The target is a DUF4873 domain-containing protein from an Actinomycetes bacterium.

Target sequence: MSSYVGPAQLVLPDHTCEVEVNLHEFVDLTDALQSHWRGVVMNASFEPAEVVEVHIRIPGRGEAPASLAARRLVGNGLPPFRAS

Starting antibody Fv, numbered sequentially along each chain: VH: QVQLPESGPRLVKPSETLSLTCSVSGESISNVDYFWTWIRQHPGKGLEWIGNIYFPKYTYYSPSLKTRLTISIDTSKNQFYLRLNSATAADTAVYYCARVHDPFLSIYDGEDASVVWGQGTTVTVSS VL: DIVMTQSPLSLPVTPGEPASISCRSSQSLLLSPDSYLLDWYLQKPGQSPQLLIYLASKRASGVPDRFSGSGSGTYFTLKISRVEAEDVGVYYCMQSLQSPPTFGQGTKVEIK

Computed backbone of the complex, before any changes:
């Protein structure tokens, strides 16, 4: 699956938020290391002005590191909805 | 007002490295809303995407070029760069840098998608 | 790679008349319900390209409402309701759903 819309946990350095996300995987079929994923936190009440390094945890699926700015998420490699 | 002039040598010898600079003015290159992108246009032909960098560390390259290609960023100079090793005549083109606001995110953030282009610089690879 | 095929490749037009350009992708460009990652660009003579349409049907800021986009799946259309002399140039469709992003071959629009 190439996308995920639904609940997630946004893991910040000192606390965790329950959020709704819309995530999409941009697969490089010739080089998995060039694959990335990105998305948005749809219901954020927190919009940081600078980049924050976070983890996105998808219930029952997985977790992946990401960079968060405002409500935008970006990560490399496998998205959290495909990570083991 | 955001501007993205390209600069670098206009003539490159075969087998040498093609190197270009995109100088960003009017905003910070560390703005996380954008893909900082290189696109080229061969003589009499259409547009070809080369690659991009999403600040601070996410680079994405055209598969046909990736073995020769490096895209990098220098936030202290507010610039991003294209290096293409082992140049051949097939690399002769007009090279553009561009700032791309992702259309995917425009669905959710209340901002329109947009692209700001540099003016383009012609690079010729010949002996 | 997703192949983008434009038709026609050359389009002579008379000012005041409508024009239509098609773009076909080798795979579906569906991103989410009712959203397609298909963009249209215009490159006027001697200029850098400019974004006209994104997400198949949304006009970019400052683009006149005579430009409209439509389509779904693998087939997309750019329409100009009444062509003006300033609309001459090369039109490109582009997909960004799959890496690498790819452009159509271009459609050259010129006055008859």
């Amino acid at each position: 699956m190439s996308s995920y819309v639904g609940p997630a946990q946004l893991v910040l350095p000192d606390h965790t938020c329950e959020v709704e996300v819309n995530l999409h995987e941009f697969v490089d079929l010739t080089d998995a290391l060039q694959s990335h994923w990105r998305g948005v936190v749809m219901n954020a009440s927190f919009e940081p002005a600078e980049v924050v390094e976070v983890h996105i945890r998808i219930p029952g699926r997985g977790e992946a590191p990401a960079s968060l700015a405002a409500r935008r998420l970006v990560g490399n490699g496998l998205p959290p909805f495909r990570a083991s | 007002q955001v501007q993205l002039p390209e600069s670098g040598p206009r003539l490159v010898k075969p087998s040498e490295t093609l190197s270009l600079t995109c100088s960003v003015s009017g905003e910070s290159i560390s703005n996380v809303d954008y893909f900082w992108t290189w696109i080229r246009q061969h003589p009499g032909k259409g547009l070809e995407w080369i690659g991009n960098i999403y600040f601070p560390k996410y680079t994405y390259y055209s598969p046909s070029l990736k073995t020769r290609l490096t895209i990098s960023i220098d936030t202290s100079k507010n610039q991003f760069y294209l290096r293409l090793n082992s140049a051949t005549a097939a690399d002769t083109a007009v090279y553009y840098c561009a700032r791309v606001h992702d259309p995917f995110l425009s669905i959710y953030d209340g901002e329109d998608a947009s692209v700001v282009w540099g003016q383009g610089t012609t690079v010729t690879v010949s002996s | 790679d997703i192949v983008m095929t434009q038709s026609p490749l050359s389009l002579p037009v008379t000012p005041g008349e409508p024009a239509s350009i098609s773009c076909r992708s080798s795979q579906s460009l569906l991103l989410s319900p009712d959203s397609y990652l298909l963009d249209w660009y215009l490159q006027k003579p001697g200029q850098s390209p400019q974004l006209l349409i994104y997400l198949a049907s949304k006009r970019a800021s400052g683009v006149p409402d005579r430009f409209s986009g439509s389509g779904s799946g693998t087939y997309f259309t750019l329409k100009i309701s009444r062509v003006e002399a300033e609309d001459v140039g090369v039109y490109y469709c582009m997909q960004s759903l799959q890496s690498p992003p790819t452009f159509g071959q271009g459609t050259k629009v010129e006055i008859k």

Every structure and binding effect here is a computer prediction, not a measurement.

Heavy-chain Tyr58, in CDR-H2, hydrogen-bonds to the target's Ser67 and lies against Val74, Gly75 and Asn76. What does the swap Y58E do?

Result: The predicted effect is negative, and the starting design stays. The candidate cannot be placed reliably on the target. A charged glutamate is probably a poor substitute for a ring covering this uncharged patch.

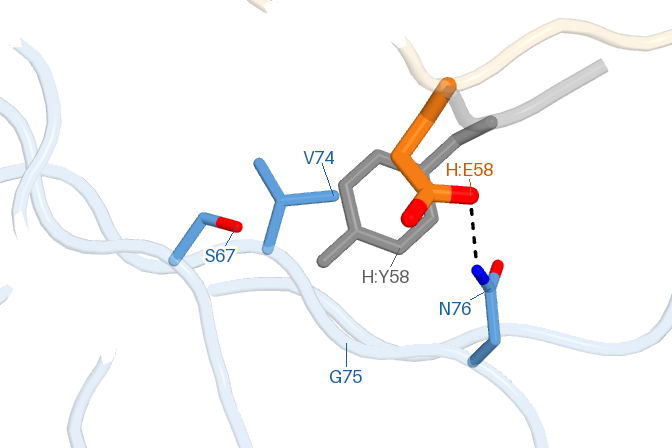
Heavy-chain Y58E, with the old side chain in gray, the new one in orange, and target Ser67, Val74, Gly75 and Asn76 in blue. Here and below, any dashes link polar atoms that lie close in one sampled model; some don't hold up in repeat predictions, and the text doesn't count them.

Heavy-chain Asp102, in CDR-H3, forms a salt bridge with target Arg38. How does D102Y fare?

Result: Computed binding goes down sharply, so Asp102 stays. No dependable binding geometry emerges, but the likely cost is the lost charge pairing with Arg38.

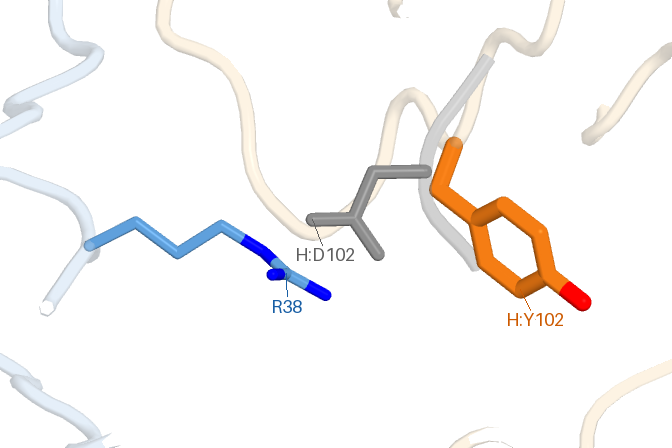
Heavy-chain D102Y, laid onto the earlier design's pose, with target Arg38.

Heavy-chain Pro56, in CDR-H2, has no consistent contact with the target. What follows from P56V?

Result: A large predicted gain makes this the best design so far. Val56 has no consistent contact in this candidate either, but heavy-chain Tyr54 now meets target Arg38, and heavy-chain Phe55 reaches Ser67 and Leu68. Heavy-chain Val32 and Asp109 lose some packing. Removing the rigid proline may let the loop seat its aromatic residues better.

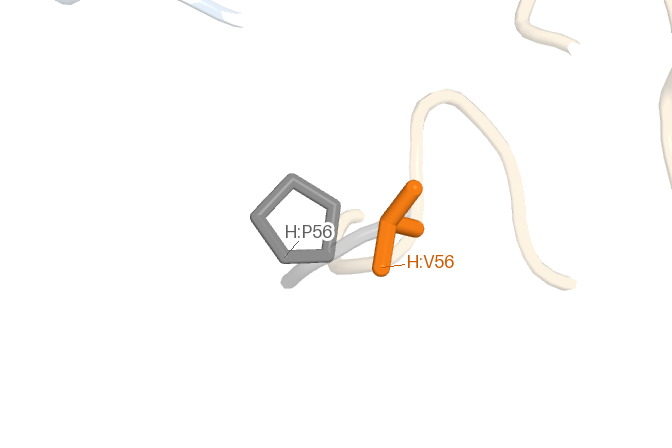
Heavy-chain P56V, with no target residue near enough to draw.

Light-chain Tyr36, in CDR-L1, makes no lasting contact with the target. What happens with Y36N?

Result: Predicted binding is about the same, and the swap is not kept. Asn36 also stays clear of the target, which may explain the indifference, although a backbone hydrogen bond between light-chain Ser99 and target Val27 disappears.

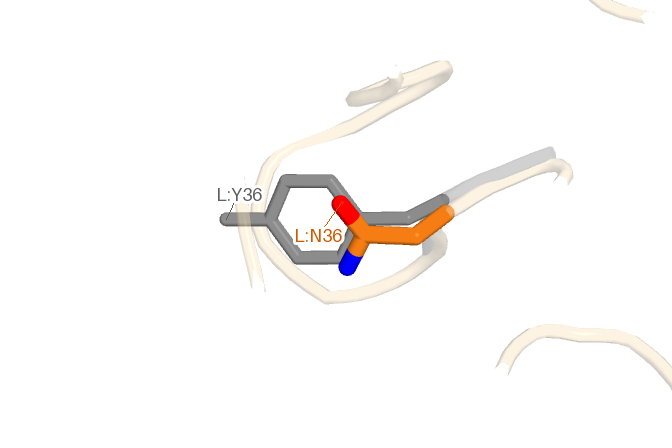
Light-chain Y36N, with no target residue near enough to draw.

Heavy-chain Leu105, in CDR-H3, rests against target Gly39 and Arg72. What is the effect of L105F?

Result: The candidate is expected to be a weaker binder and is dropped. Phe105 touches Arg38, Val40 and Arg72, and some contacts form elsewhere, but heavy-chain Tyr54 loses target Arg38 and heavy-chain Phe55 loses Leu68 and Arg72. The larger ring may disturb how CDR-H2 meets the arginines.

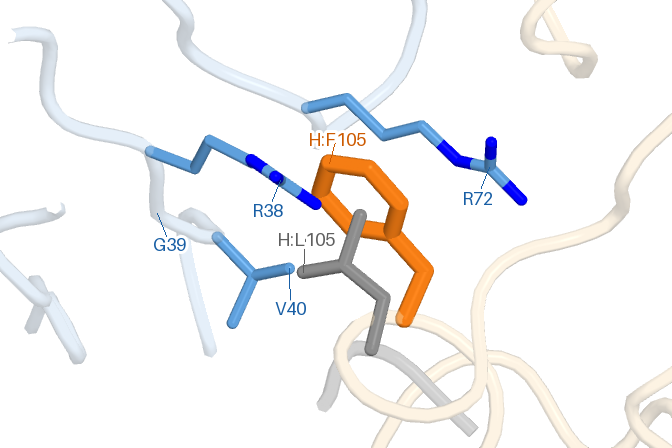
Heavy-chain L105F with target Arg38, Gly39, Val40 and Arg72.

Heavy-chain Val32, in CDR-H1, touches target Ala69. How does V32W compare with the best design so far?

Result: It scores below that design in predicted binding, so Val32 remains. Tryptophan reaches target Ala49 and Val51 as well as Ala69, but heavy-chain Tyr54 comes away from Arg38. The bulk may shift the neighboring loop.

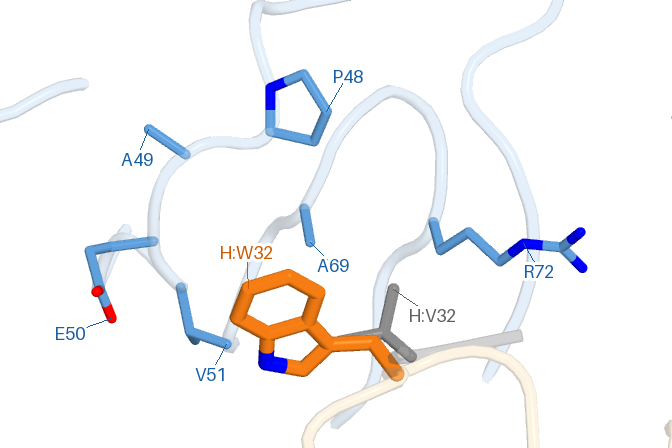
Heavy-chain V32W with nearby target residues, including Ala49, Val51 and Ala69.

Heavy-chain Asp102 pairs with the charge of target Arg38. What if the swap there is D102S?

Result: The predicted loss is large, and aspartate is retained. The candidate's position on the target is uncertain. Since small serine and bulky tyrosine both do badly, the missing negative charge is a likelier cause than size.

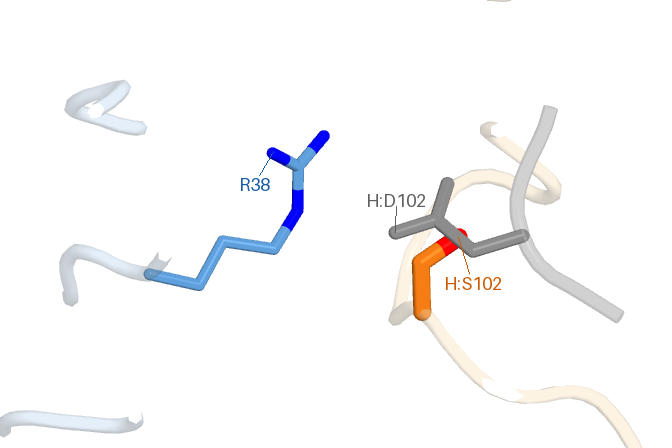
Heavy-chain D102S with target Arg38.

Light-chain Gln98, in CDR-L3, only grazes target Val27 and Leu29. What does Q98F do?

Result: Computed binding goes up, and the swap is carried forward with heavy-chain P56V. Phe98 settles against target Met1 and Leu29, while heavy-chain Tyr58 loses touch with Gly75. A nonpolar ring probably suits the methionine and leucine better than a polar amide does.

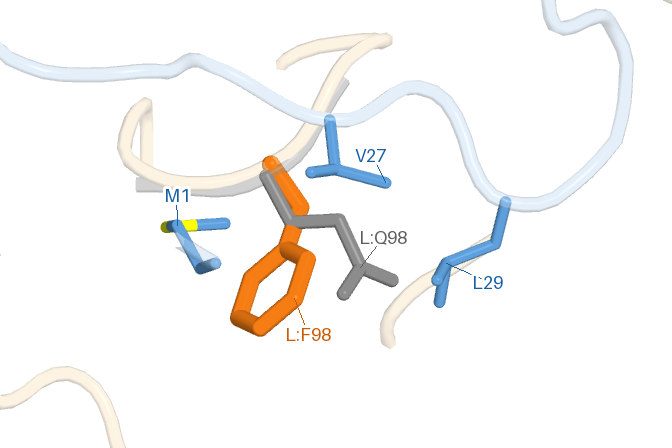
Light-chain Q98F with target Met1, Val27 and Leu29.

Heavy-chain Val32 still sits against target Ala69. How does V32D turn out?

Result: The predicted effect is negative, and the swap is set aside. Asp32 keeps the Ala69 contact and heavy-chain Asp33 gains packing against target Arg72, but heavy-chain Tyr54 again loses Arg38. Together with the tryptophan candidate, this suggests a preference for a modest nonpolar side chain.

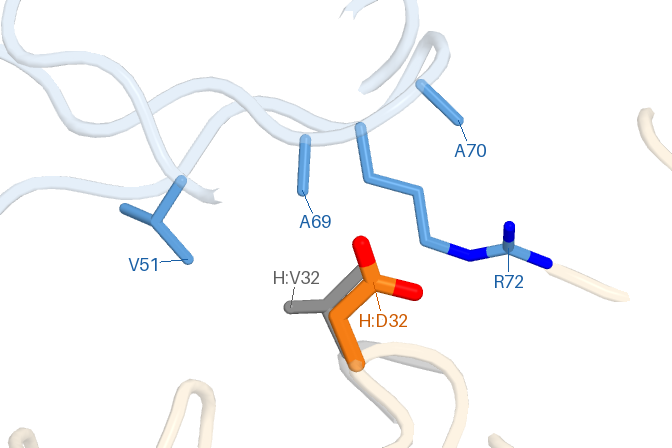
Heavy-chain V32D with target Val51, Ala69, Ala70 and Arg72.

Heavy-chain Asp33, in CDR-H1, forms a salt bridge with target Arg72. What comes of D33N?

Result: Computed binding is essentially unchanged, so Asp33 stays. Asparagine hydrogen-bonds to Arg72 and lies against it, which may make up for the lost charge.

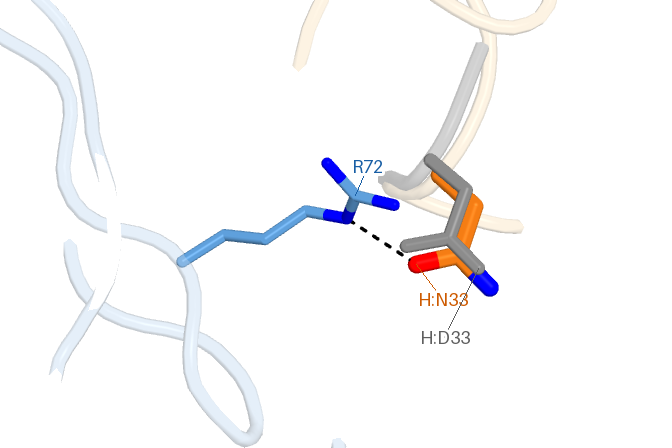
Heavy-chain D33N with target Arg72.

Heavy-chain Tyr108, in CDR-H3, hydrogen-bonds to target Asn22 and presses against both Asn22 and Val40. How does Y108V fare?

Result: This candidate is expected to be a stronger binder and becomes the best design so far. Val108 touches only Val40, but contacts shift elsewhere. Heavy-chain Tyr54 and the backbone of heavy-chain Val32 gain hydrogen bonds to target Arg72, and heavy-chain Asp102 adds packing against Arg38. Heavy-chain Phe104 and Leu105 lose some packing, and heavy-chain Asp109 gives up its salt bridge to Arg72. The smaller side chain may let the loops settle more favorably around the arginines.

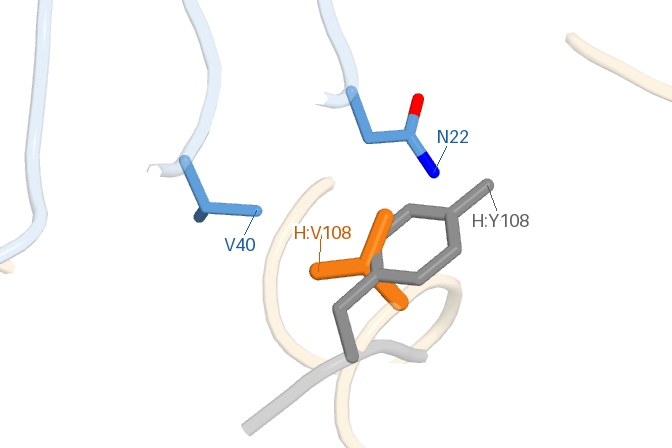
Heavy-chain Y108V with target Asn22 and Val40.

Heavy-chain Phe55, in CDR-H2, lies among target Val51, Ser67, Leu68, Ala69, Arg72 and Val74. What is the effect of F55I?

Result: There is a predicted loss, and Phe55 is kept. Isoleucine reaches only Ala69 and Val74. Heavy-chain Tyr58 gains a hydrogen bond to the Val74 backbone, but target Arg72 loses its polar links to heavy-chain Val32, Tyr54 and Asp102. The smaller, branched side chain seems unable to fill the ring's place.

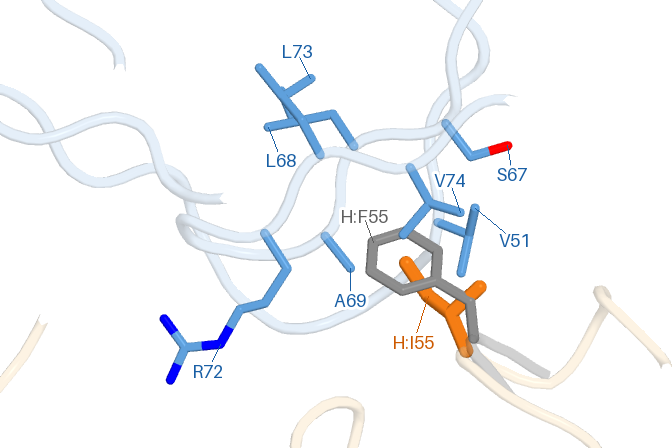
Heavy-chain F55I with surrounding target residues, including Val51, Ala69, Arg72 and Val74.

Heavy-chain Tyr60, in CDR-H2, leans on target His36. What happens with Y60T?

Result: The candidate scores far below the best design so far in predicted binding and is discarded. Thr60 still touches His36, and heavy-chain Lys66 and Phe104 gain contacts. However, heavy-chain Phe35 loses target Arg38, while Arg72 loses packing from heavy-chain Val32 and its hydrogen bond with heavy-chain Tyr54. The ring may brace the wider interface, though the local contacts do not explain so large a drop.

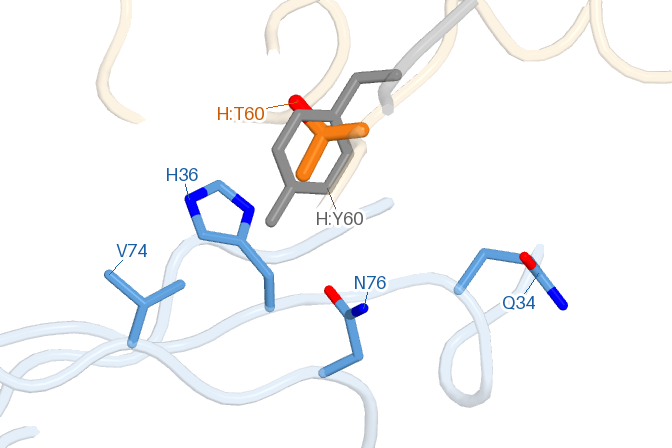
Heavy-chain Y60T with target Gln34, His36, Val74 and Asn76.

Heavy-chain Phe55 occupies the target patch around Val51, Ala69 and Val74. What does F55W do?

Result: The predicted effect is strongly negative, so the swap is not adopted. Tryptophan touches everything phenylalanine does and adds target Leu73, yet Arg72 loses its bonds to heavy-chain Tyr54 and Asp102. Heavy-chain Val108 also replaces heavy-chain Phe104 against target Asn22. The bigger ring probably upsets the arrangement around Arg72.

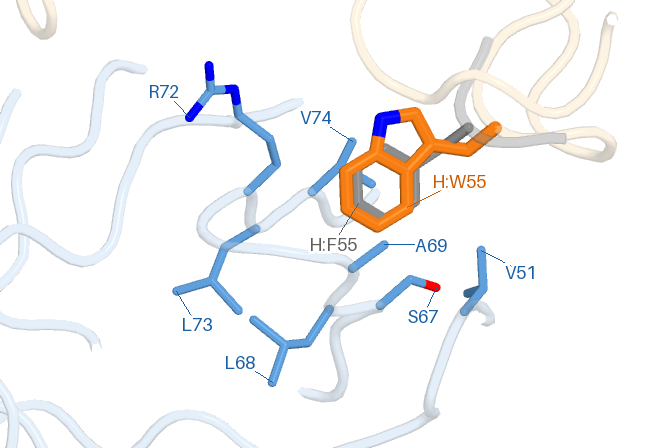
Heavy-chain F55W with surrounding target residues, including Val51, Arg72, Leu73 and Val74.

At the same heavy-chain position, where Phe55 spans target Val51, Arg72 and their neighbors, how does F55L fare?

Result: Computed binding goes down, and phenylalanine remains. Leucine touches only Val74. Target Arg72 forms salt bridges with heavy-chain Asp109 and Glu111 while losing its bonds to heavy-chain Val32, Tyr54 and Asp102. Every replacement for Phe55 breaks the Tyr54 and Asp102 links, suggesting that its particular shape helps position Arg72.

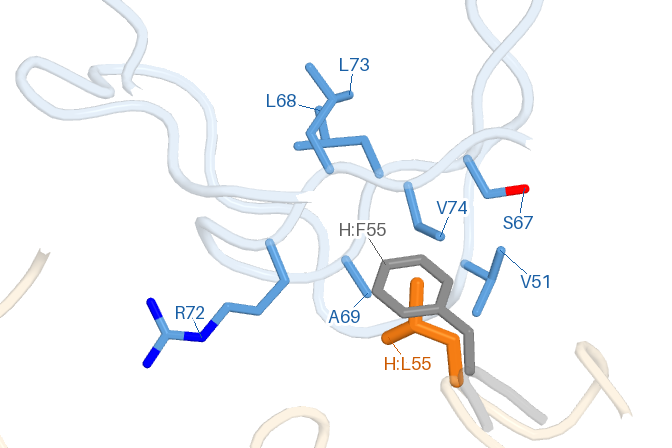
Heavy-chain F55L with surrounding target residues, including Val51, Ala69, Arg72 and Val74.

Heavy-chain Tyr61, in CDR-H2, hydrogen-bonds through its backbone to target Gln34. What follows from Y61H?

Result: The predicted effect is roughly neutral, and Tyr61 stays. His61 merely brushes Gln34, so that hydrogen bond appears to contribute little.

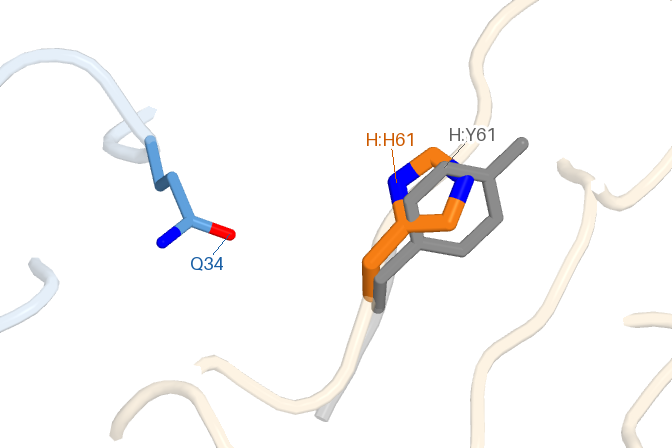
Heavy-chain Y61H with target Gln34.

Heavy-chain Lys57, in CDR-H2, makes a salt bridge with target Glu53. How does K57R turn out?

Result: There is no clear predicted gain or loss, and Lys57 is retained. Arginine keeps the salt bridge and also touches target Val51, while heavy-chain Val108 reaches Asn22. Either positive side chain seems to serve.

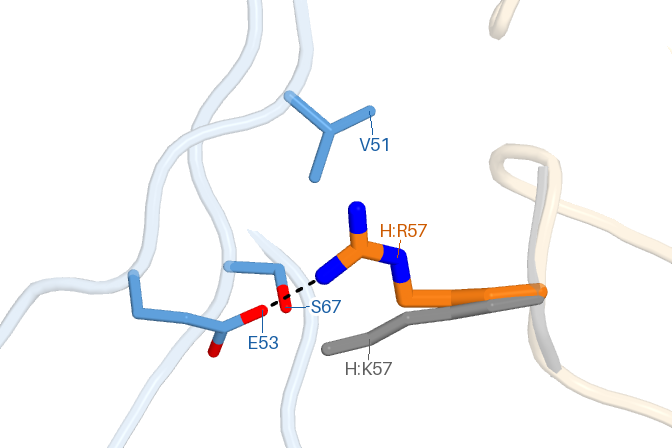
Heavy-chain K57R with target Val51, Glu53 and Ser67.

The best design overall combines heavy-chain P56V and Y108V with light-chain Q98F. It is expected to be a much stronger binder than the starting design, and its interface is modelled with confidence.

Final sequence: VH: QVQLPESGPRLVKPSETLSLTCSVSGESISNVDYFWTWIRQHPGKGLEWIGNIYFVKYTYYSPSLKTRLTISIDTSKNQFYLRLNSATAADTAVYYCARVHDPFLSIVDGEDASVVWGQGTTVTVSS VL: DIVMTQSPLSLPVTPGEPASISCRSSQSLLLSPDSYLLDWYLQKPGQSPQLLIYLASKRASGVPDRFSGSGSGTYFTLKISRVEAEDVGVYYCMQSLFSPPTFGQGTKVEIK

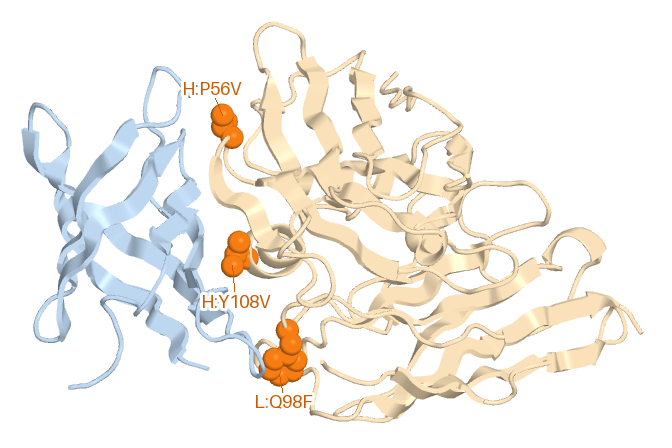
The whole final complex, with the target in pale blue, the binder in pale orange, and side chains that differ from the start as orange spheres.

The predictions favor a binder organized around the target's Arg38 and Arg72. On the heavy chain, that means a negative charge at position 102, where aspartate pairs with both arginines in the final design. It also means keeping the aromatic residues of CDR-H2: Phe55 among target Val51, Ala69, Arg72 and Val74, Tyr58 over Ser67, Val74 and Asn76, and Tyr60 against His36. Heavy-chain Tyr54 is never swapped, but its contacts with the arginines often come and go with predicted gains and losses.

Around this core, the predictions favor compact nonpolar side chains on the heavy chain, with valine at 32, 56 and 108 and leucine at 105. On the light chain they favor phenylalanine at 98, facing target Met1 and Leu29. Heavy-chain positions 33, 57 and 61 and light-chain position 36 tolerate the swaps tried, without clear benefit.

The changes to avoid, all on the heavy chain, are removing the charge at 102, putting an acid at 32 or 58, shrinking the side chain at 55 or 60, and adding bulk at 32, 55 or 105. At those last positions, a larger side chain touches more of the target yet lowers computed binding, probably because it disturbs how other residues hold the arginines.